Tuning a minibinder against a bacterial glyoxalase family protein

A tyrosine on a loop stands out at this binding site, offering both a flat ring to lean on and a hydroxyl for hydrogen bonding. It belongs to our target, a bacterial glyoxalase family protein, and shares the site with aromatic, aliphatic and acidic side chains. All structures and binding effects described here are inferred by computation rather than observed.

The target sequence: MSKHINGIGGFFFRSENPEILKNWYIEILGIDIQNMVWQQQSGPTVFEPFSKNTDYFSKDKMWMINFRVSNLKSFIEELKKKGVEVEEREEWNSVPEIGVFARVYDPEGNAIELWQPAEK

The starting binder, 64 residues long: PTPEERLMELIQQLIEAAKGDAERAEELMREIRRLMEEHPHELSAYEAPVPILFMLVYEEIASN

Structure prediction before any mutation:
Amino acid sequence: MSKHINGIGGFFFRSENPEILKNWYIEILGIDIQNMVWQQQSGPTVFEPFSKNTDYFSKDKMWMINFRVSNLKSFIEELKKKGVEVEEREEWNSVPEIGVFARVYDPEGNAIELWQPAEK
Amino acid sequence: PTPEERLMELIQQLIEAAKGDAERAEELMREIRRLMEEHPHELSAYEAPVPILFMLVYEEIASN
């Protein structure tokens, strides 16, 4: 099988104020962007379309991003100190083999899933 | 059992099957997808966790 696609090269989404929104991701979430480039740590990425009728995230959003994190408990504490509300659910901690999850919202209401994978 | 209880049961069977019974693991993943389709509201909190679990299962199968 010929493989021509080697990964996701970019993520583009609509924003009411793109510069302000981008700075929120950099300053509040701490995404390490240098010269417009985010050099991500390697790792698995799930590609999964949801039903159009999903209620996992808002109906008026076409997508939701999941970020891998290395220490979710500590990160949640930092986010709360910065005034970010963090959503946690018992269901998201019910299967230890997957890891643990939390959700935040950017200033424009886009849901962001934070996932700390289980240790090997 | 509730749909959530059934889902947890299937997930535990899948984690165990992934250790050495790839055919069983594939059957369980299909059953989990069916259960999710049948109960989309009750199981909506698992809509991202389940595909992540499937990815981890495939990695485990490949390592055996």
């Amino acid at each position: 099988m010929s493989k021509h696609i080697n990964g996701i090269g970019g993520f583009f989404f609509r924003s009411e104020n793109p510069e302000i929104l981008k700075n929120w991701y950099i300053e509040i979430l701490g995404i390490d962007i240098q010269n417009m480039v985010w050099q991500q740590q390697s790792g698995p990425t799930v590609f999964e379309p949801f039903s159009k009728n999903t209620d996992y995230f808002s109906k008026d959003k076409m997508w939701m991003i999941n970020f891998r994190v290395s220490n979710l408990k500590s990160f949640i504490e930092e986010l709360k100190k910065k005034g970010v509300e963090v959503e946690e659910r018992e269901e998201w901690n019910s299967v230890p083999e997957i890891g643990v999850f939390a959700r935040v919202y950017d200033p424009e209401g886009n849901a962001i899933e934070l996932w700390q994978p289980a240790e090997k | 059992p509730t749909p959530e209880e059934r889902l947890m049961e299937l997930i535990q069977q899948l984690i165990e099957a992934a250790k050495g019974d790839a055919e069983r693991a594939e059957e369980l993943m299909r059953e989990i997808r069916r259960l999710m389709e049948e109960h989309p509201h009750e199981l909506s909190a698992y809509e991202a966790p389940v595909p992540i679990l499937f990815m981890l299962v495939y990695e485990e199968i490949a390592s055996n």

That tyrosine is the target's Tyr56. The binder meets the site mainly through its first helix, its third helix and the loop leading into the third. Each round makes substitutions in the best binder so far, called the reference, and is compared with it.

Round 1. Do A45L and E59L leave binding unchanged?

Result: No, predicted binding drops sharply. In the reference, the binder's loop residue Ala45 rests on target Glu91 and makes a backbone hydrogen bond to Trp92, while binder Glu59, in the third helix, only grazes target Pro44. The variant cannot be placed reliably on the target. Leucine may crowd the loop, but neither substitution is tested alone.

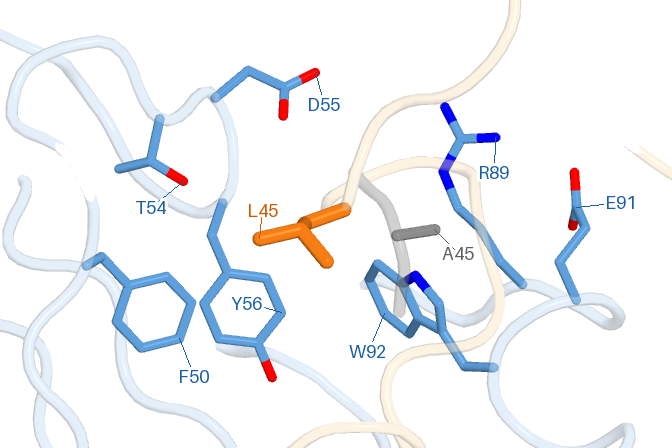
A45L near target Tyr56, Glu91 and Trp92, with the old side chain in gray, the new one in orange and target residues in blue. Each close-up shows one of several predicted models, with close polar atoms joined by dashes; the text goes by what most predictions agree on, which may be fewer bonds.

Round 2. Does E47M leave the binder's affinity intact?

Result: Yes, predicted affinity is about the same, and the reference stays. Binder Glu47, in the third helix, lies against target Phe50 and Tyr56 and hydrogen bonds to Thr54, but sits near the similarly negative Asp55. Methionine keeps the ring contacts and loses both the repulsion and the hydrogen bond, effects that may cancel.

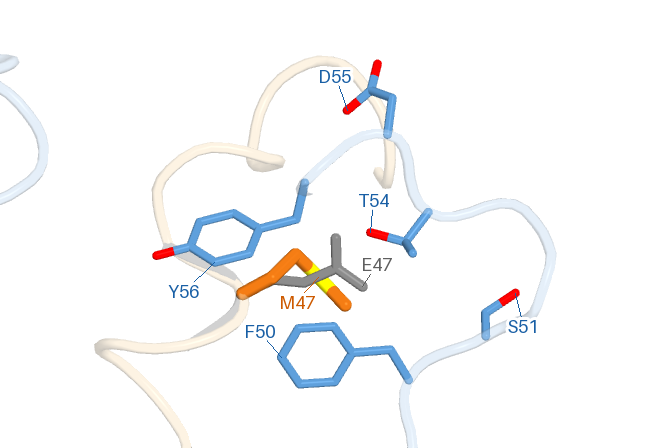
E47M beside target Phe50, Thr54, Asp55 and Tyr56.

Round 3. What happens to binding when the binder carries E4W and E47Q?

Result: Binding is predicted to improve, and this variant becomes the reference. In the binder's first helix, Trp4 replaces a negative charge near target Glu91 with a ring that rests on Glu91 and Ser94. Binder Gln47 keeps the glutamate's contacts and adds a hydrogen bond to target Asp55. Taking negative charge away from an acidic surface plausibly helps, though the credit cannot be divided.

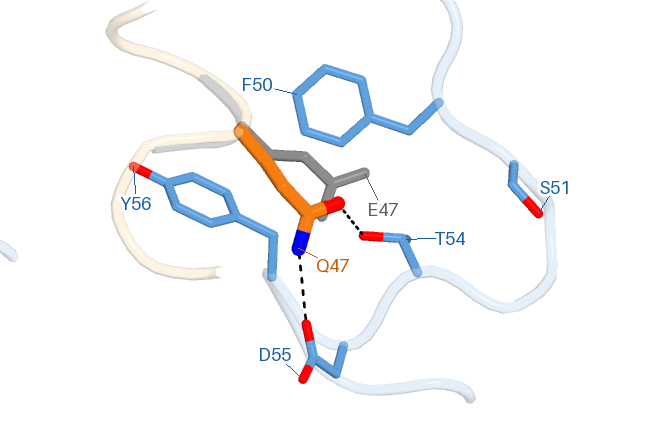
E47Q beside target Phe50, Thr54, Asp55 and Tyr56.

Round 4. In which direction do I15M and L56I push binding?

Result: Steeply downward, in the prediction. Position 15, in the binder's first helix, touches target Glu97 with either side chain. In the third helix, Leu56 sits against target Ile98, which isoleucine hardly reaches, perhaps because it branches closer to the backbone. Binder Gln47 also loses its bond to target Asp55.

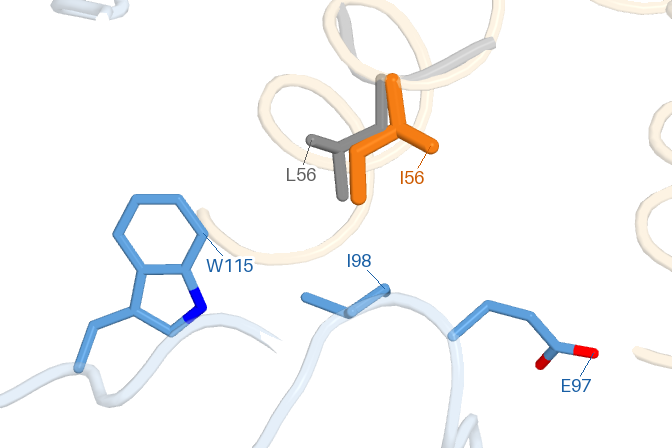
L56I near target Glu97, Ile98 and Trp115.

Round 5. Can a variant with W4F and M55K out-bind the reference?

Result: No, it is predicted to fall far short. The binder's smaller Phe4 leaves target Glu91 and only brushes Ser94. Binder Met55, in the third helix, covers a largely nonpolar patch of target Pro44, Thr45, Val46 and Trp115. Lysine abandons it to pair with target Glu48, which loses its salt bridge to Arg33 in the binder's second helix. The variant appears to give up packing merely to swap one salt bridge for another.

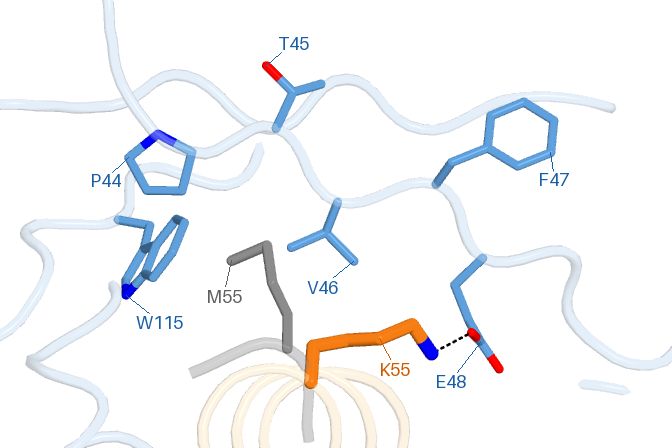
M55K near target Pro44, Val46, Glu48 and Trp115.

Round 6. Would a variant with Y46H and Q47R bind more weakly than the reference, or more strongly?

Result: Much more weakly, by prediction. In the reference, the binder's loop residue Tyr46 touches target Glu91 and Val95 and bonds to the Glu91 backbone, while binder Gln47 bonds to target Thr54 and Asp55. No trustworthy arrangement emerges for the variant, so there are no new contacts to explain the loss.

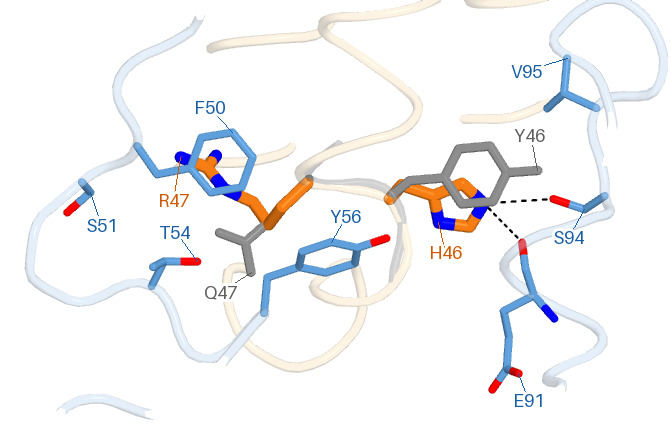
Y46H and Q47R near target Phe50, Thr54, Tyr56, Glu91 and Val95.

Round 7. Does A48T leave binding unchanged?

Result: No, computed binding falls a long way. Binder Ala48, in the third helix, nestles against target Tyr56, but threonine scarcely meets it. The binder shifts: its Ala45 moves from target Glu91 and Trp92 to Asp55 and Tyr56, and its Arg33 salt bridge breaks. With these neighbors, the larger side chain seems to unsettle the fit.

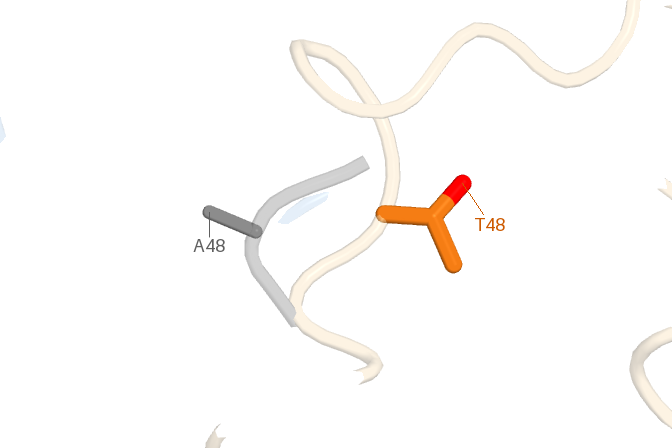
A48T, with the old binder laid onto the new pose and no target residue close enough to draw.

Round 8. Do Y46F and A48T leave affinity intact?

Result: Yes, modelled affinity is roughly level, and the reference stays. Without its hydroxyl, the binder's ring at 46 still touches target Glu91 but loses the backbone bond and the Val95 contact. Binder Thr48 now fits against target Phe50, Tyr56 and Glu113, hydrogen bonding to the latter two. Since only Y46F separates this variant from the previous one, threonine's fit appears to depend on its neighbors.

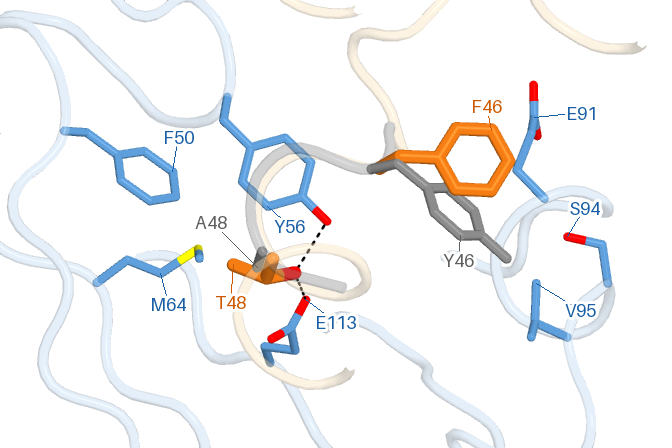
Y46F and A48T near target Phe50, Tyr56, Glu91 and Glu113.

Round 9. What happens to binding when the binder carries P51A and M55Y?

Result: Binding is expected to deteriorate badly. Position 51, in the binder's third helix, touches target Glu48 as either proline or alanine. Binder Tyr55 keeps target Pro44 and Val46 but loses Thr45 and Trp115. A rigid ring may follow this patch less well than flexible methionine, although losing the proline could also matter.

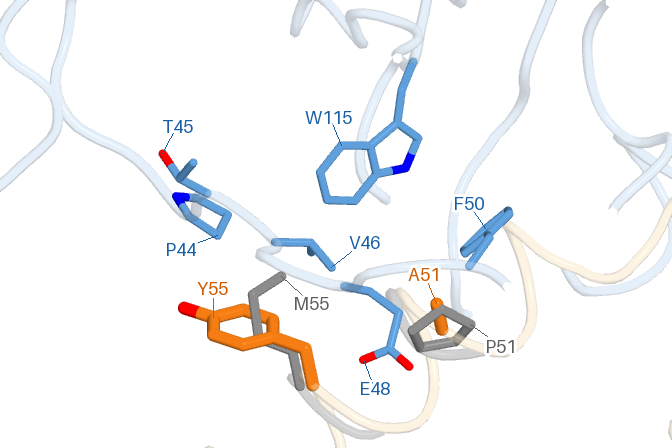
P51A and M55Y near target Pro44, Val46, Glu48 and Trp115.

Round 10. In which direction do A48T and P49K push binding?

Result: Upward, in the prediction, and both join the reference. Binder Pro49, in the third helix, touches only target Phe101. Lysine stretches along target Trp92, Ile98 and Phe101, hydrogen bonds to Tyr56 and forms a salt bridge with Glu113. Binder Thr48 also bonds to that glutamate and rests on target Phe50 and Tyr56, though some contacts elsewhere lapse, including the bond from binder Gln47 to target Asp55.

A48T alone fares poorly, so lysine makes the difference in this pairing. Its greasy stem and positive tip plausibly suit an acid surrounded by rings.

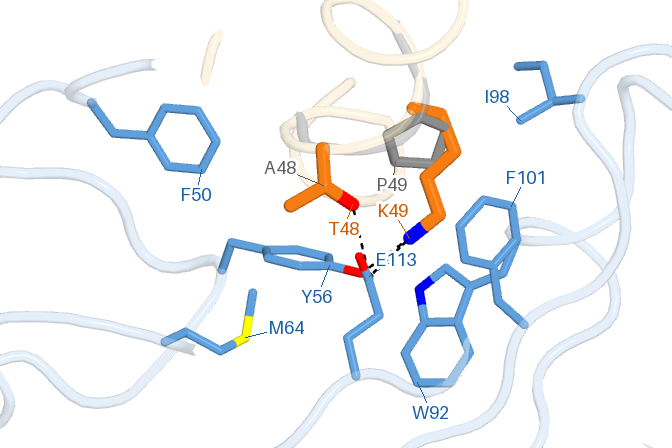
A48T and P49K among target Phe50, Tyr56, Trp92, Phe101 and Glu113.

Round 11. Can a variant with I15V and H41Q out-bind the reference?

Result: No, the prediction is a tie, and neither is kept. The binder's shorter Val15 still reaches target Glu97. In the binder's loop, Gln41 gives up histidine's hydrogen bond to target Asp55. New contacts elsewhere, such as binder Tyr46 against target Trp92, may compensate.

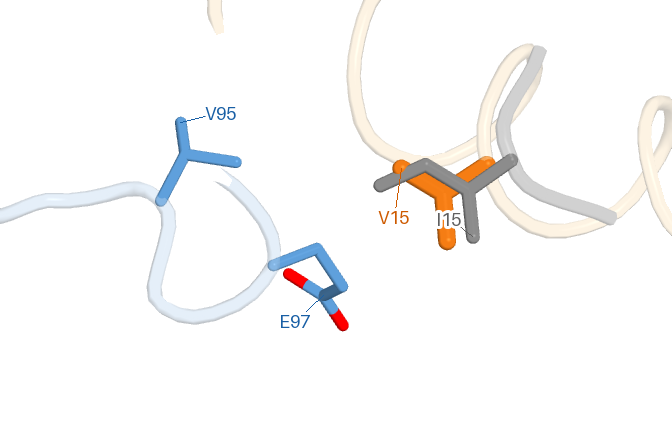
I15V near target Val95 and Glu97.

Round 12. Would Y46I and L53F make binding weaker or stronger?

Result: Far weaker, as modelled. Binder Tyr46 hydrogen bonds to target Ser94 and the Glu91 backbone, whereas isoleucine only skims Val95. In the binder's third helix, Phe53 keeps leucine's contact with target Ile98 and adds Val95. Losing the tyrosine's reach is a plausible cost, but the bulkier phenylalanine may contribute.

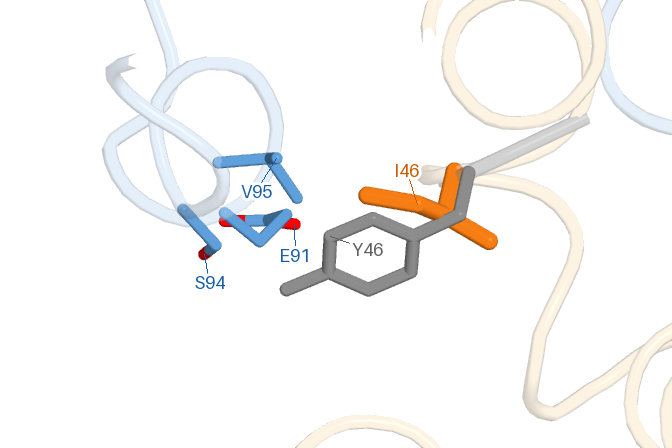
Y46I near target Glu91, Ser94 and Val95.

Round 13. Do I15A and M55F leave binding unchanged?

Result: No, predicted binding declines steeply. Binder Ala15 no longer reaches target Glu97, and binder Phe55 holds only target Pro44, letting go of Val46 and Trp115. Both substitutions remove packing, so either could be responsible.

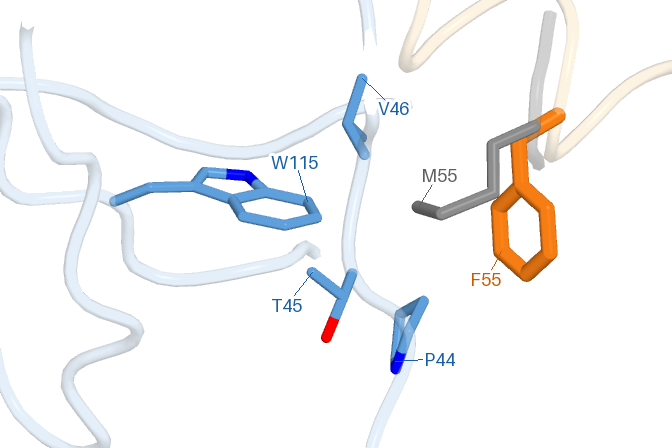
M55F near target Pro44, Val46 and Trp115.

Round 14. Does affinity survive S44G and T48I intact?

Result: No, computed affinity drops heavily. Glycine removes the hydrogen bond from the binder's loop residue Ser44 to target Asp55, and binder His41 loses its bond there too. Binder Ile48 touches target Val46, Phe50 and Tyr56 but has no hydroxyl to offer Glu113. Nonpolar contact seems a poor replacement for these polar links, and glycine may also loosen the loop.

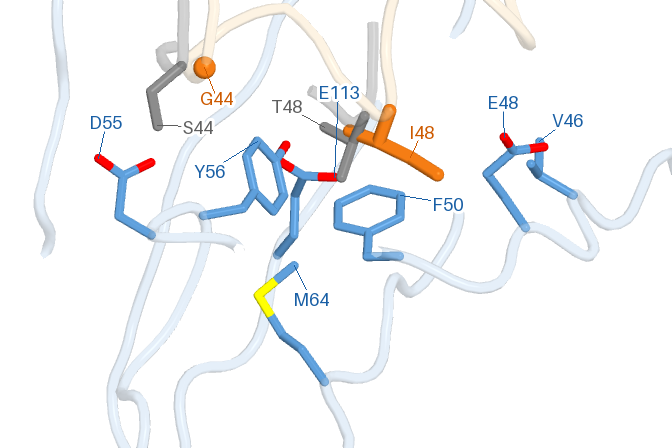
S44G and T48I near target Val46, Phe50, Asp55, Tyr56 and Glu113.

Round 15. What happens to binding when the binder carries P51A alone?

Result: Binding is predicted to become much worse. Alanine keeps proline's contact with target Glu48 and even adds Phe50, so local contacts do not explain the loss. Nearby, binder Ala45, Tyr46 and Gln47 lose links to target Glu91, Ser94 and Tyr56, respectively. Proline's constrained backbone may help hold this stretch in position.

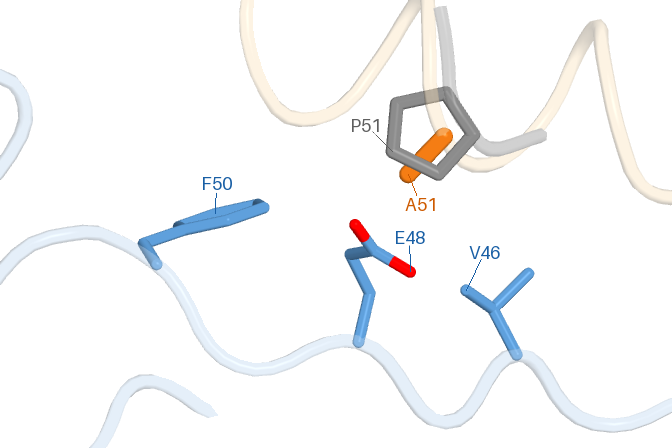
P51A near target Val46, Glu48 and Phe50.

Round 16. In which direction does G20T push binding?

Result: Upward, as computed, and Thr20 joins the reference. Neither glycine nor threonine at this position in the binder's first helix makes lasting contact with the target. Elsewhere, binder Trp4 settles against target Glu91 and Ser94 and binder Tyr46 against target Trp92, while other contacts fade. The benefit is presumably indirect, and the contacts do not establish its cause.

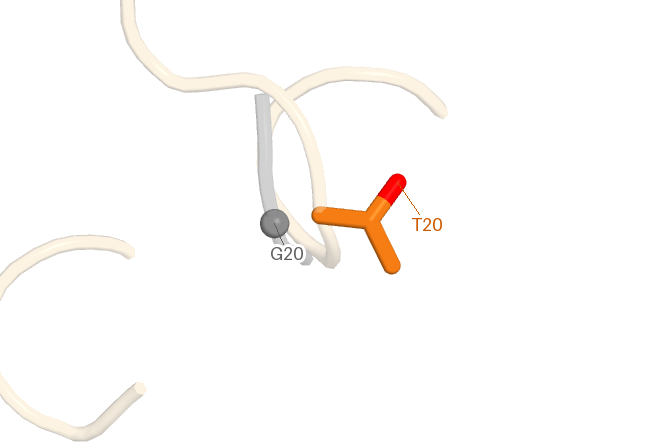
G20T, with no target residue close enough to draw.

Round 17. Can a variant with L53F and E59P out-bind the reference?

Result: No, its predicted binding is far weaker. Binder Phe53 touches target Ile98, as leucine does, and binder Pro59 loses only a glancing contact with target Pro44, so the contacts explain little. Proline this far along the third helix could disrupt it, but L53F appears in both this loss and round 12 and cannot be cleared.

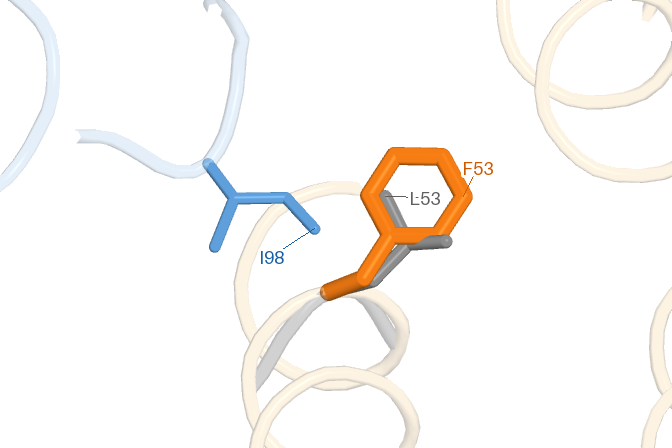
L53F beside target Ile98.

The best design overall comes from round 16. It carries E4W, G20T, E47Q, A48T and P49K, and is predicted to bind far better than the starting binder, with a confidently modelled interface.

Its sequence: PTPWERLMELIQQLIEAAKTDAERAEELMREIRRLMEEHPHELSAYQTKVPILFMLVYEEIASN

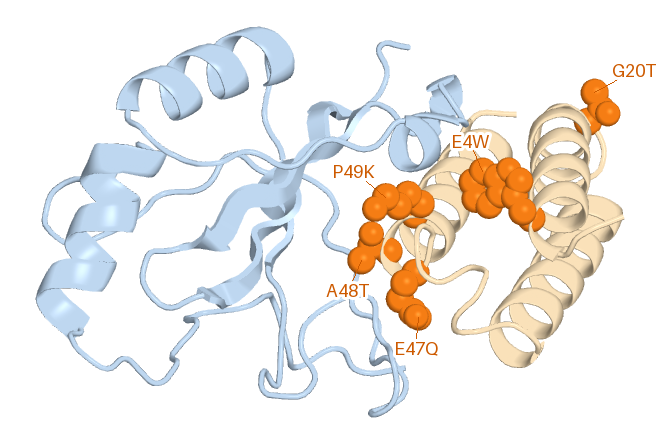
The final complex, with the target in pale blue, the binder in pale orange and side chains that differ from the start as orange spheres.

So what does this target want? At the center, the predictions favor a binder with Thr48 and Lys49 together, supplying a hydroxyl and a long, positive side chain to target Glu113 and the surrounding rings. They also favor neutral residues near target Glu91 and Asp55, here the binder's large Trp4 paired with its polar Gln47. Thr20 helps from outside the interface.

Further along the binder's third helix, the predictions favor proline at 51 and aliphatic or flexible nonpolar side chains at 52, 53 and 55, covering target Ile98, Phe101, Trp115, Val46 and Pro44. The preferred binder also keeps an aromatic ring at 46, Ser44 bonded to target Asp55 and Arg33 paired with target Glu48. Its Met8 and Ile11 cover target Val95, and isoleucine or valine at 15 reaches target Glu97.

The clearest things to avoid in the binder are alanine at 51 and threonine at 48 without a supporting neighbor. The predictions also discourage lysine or a ring at 55, phenylalanine at 53 and stripping the hydroxyls from 44 and 48, although those warnings rest on paired substitutions.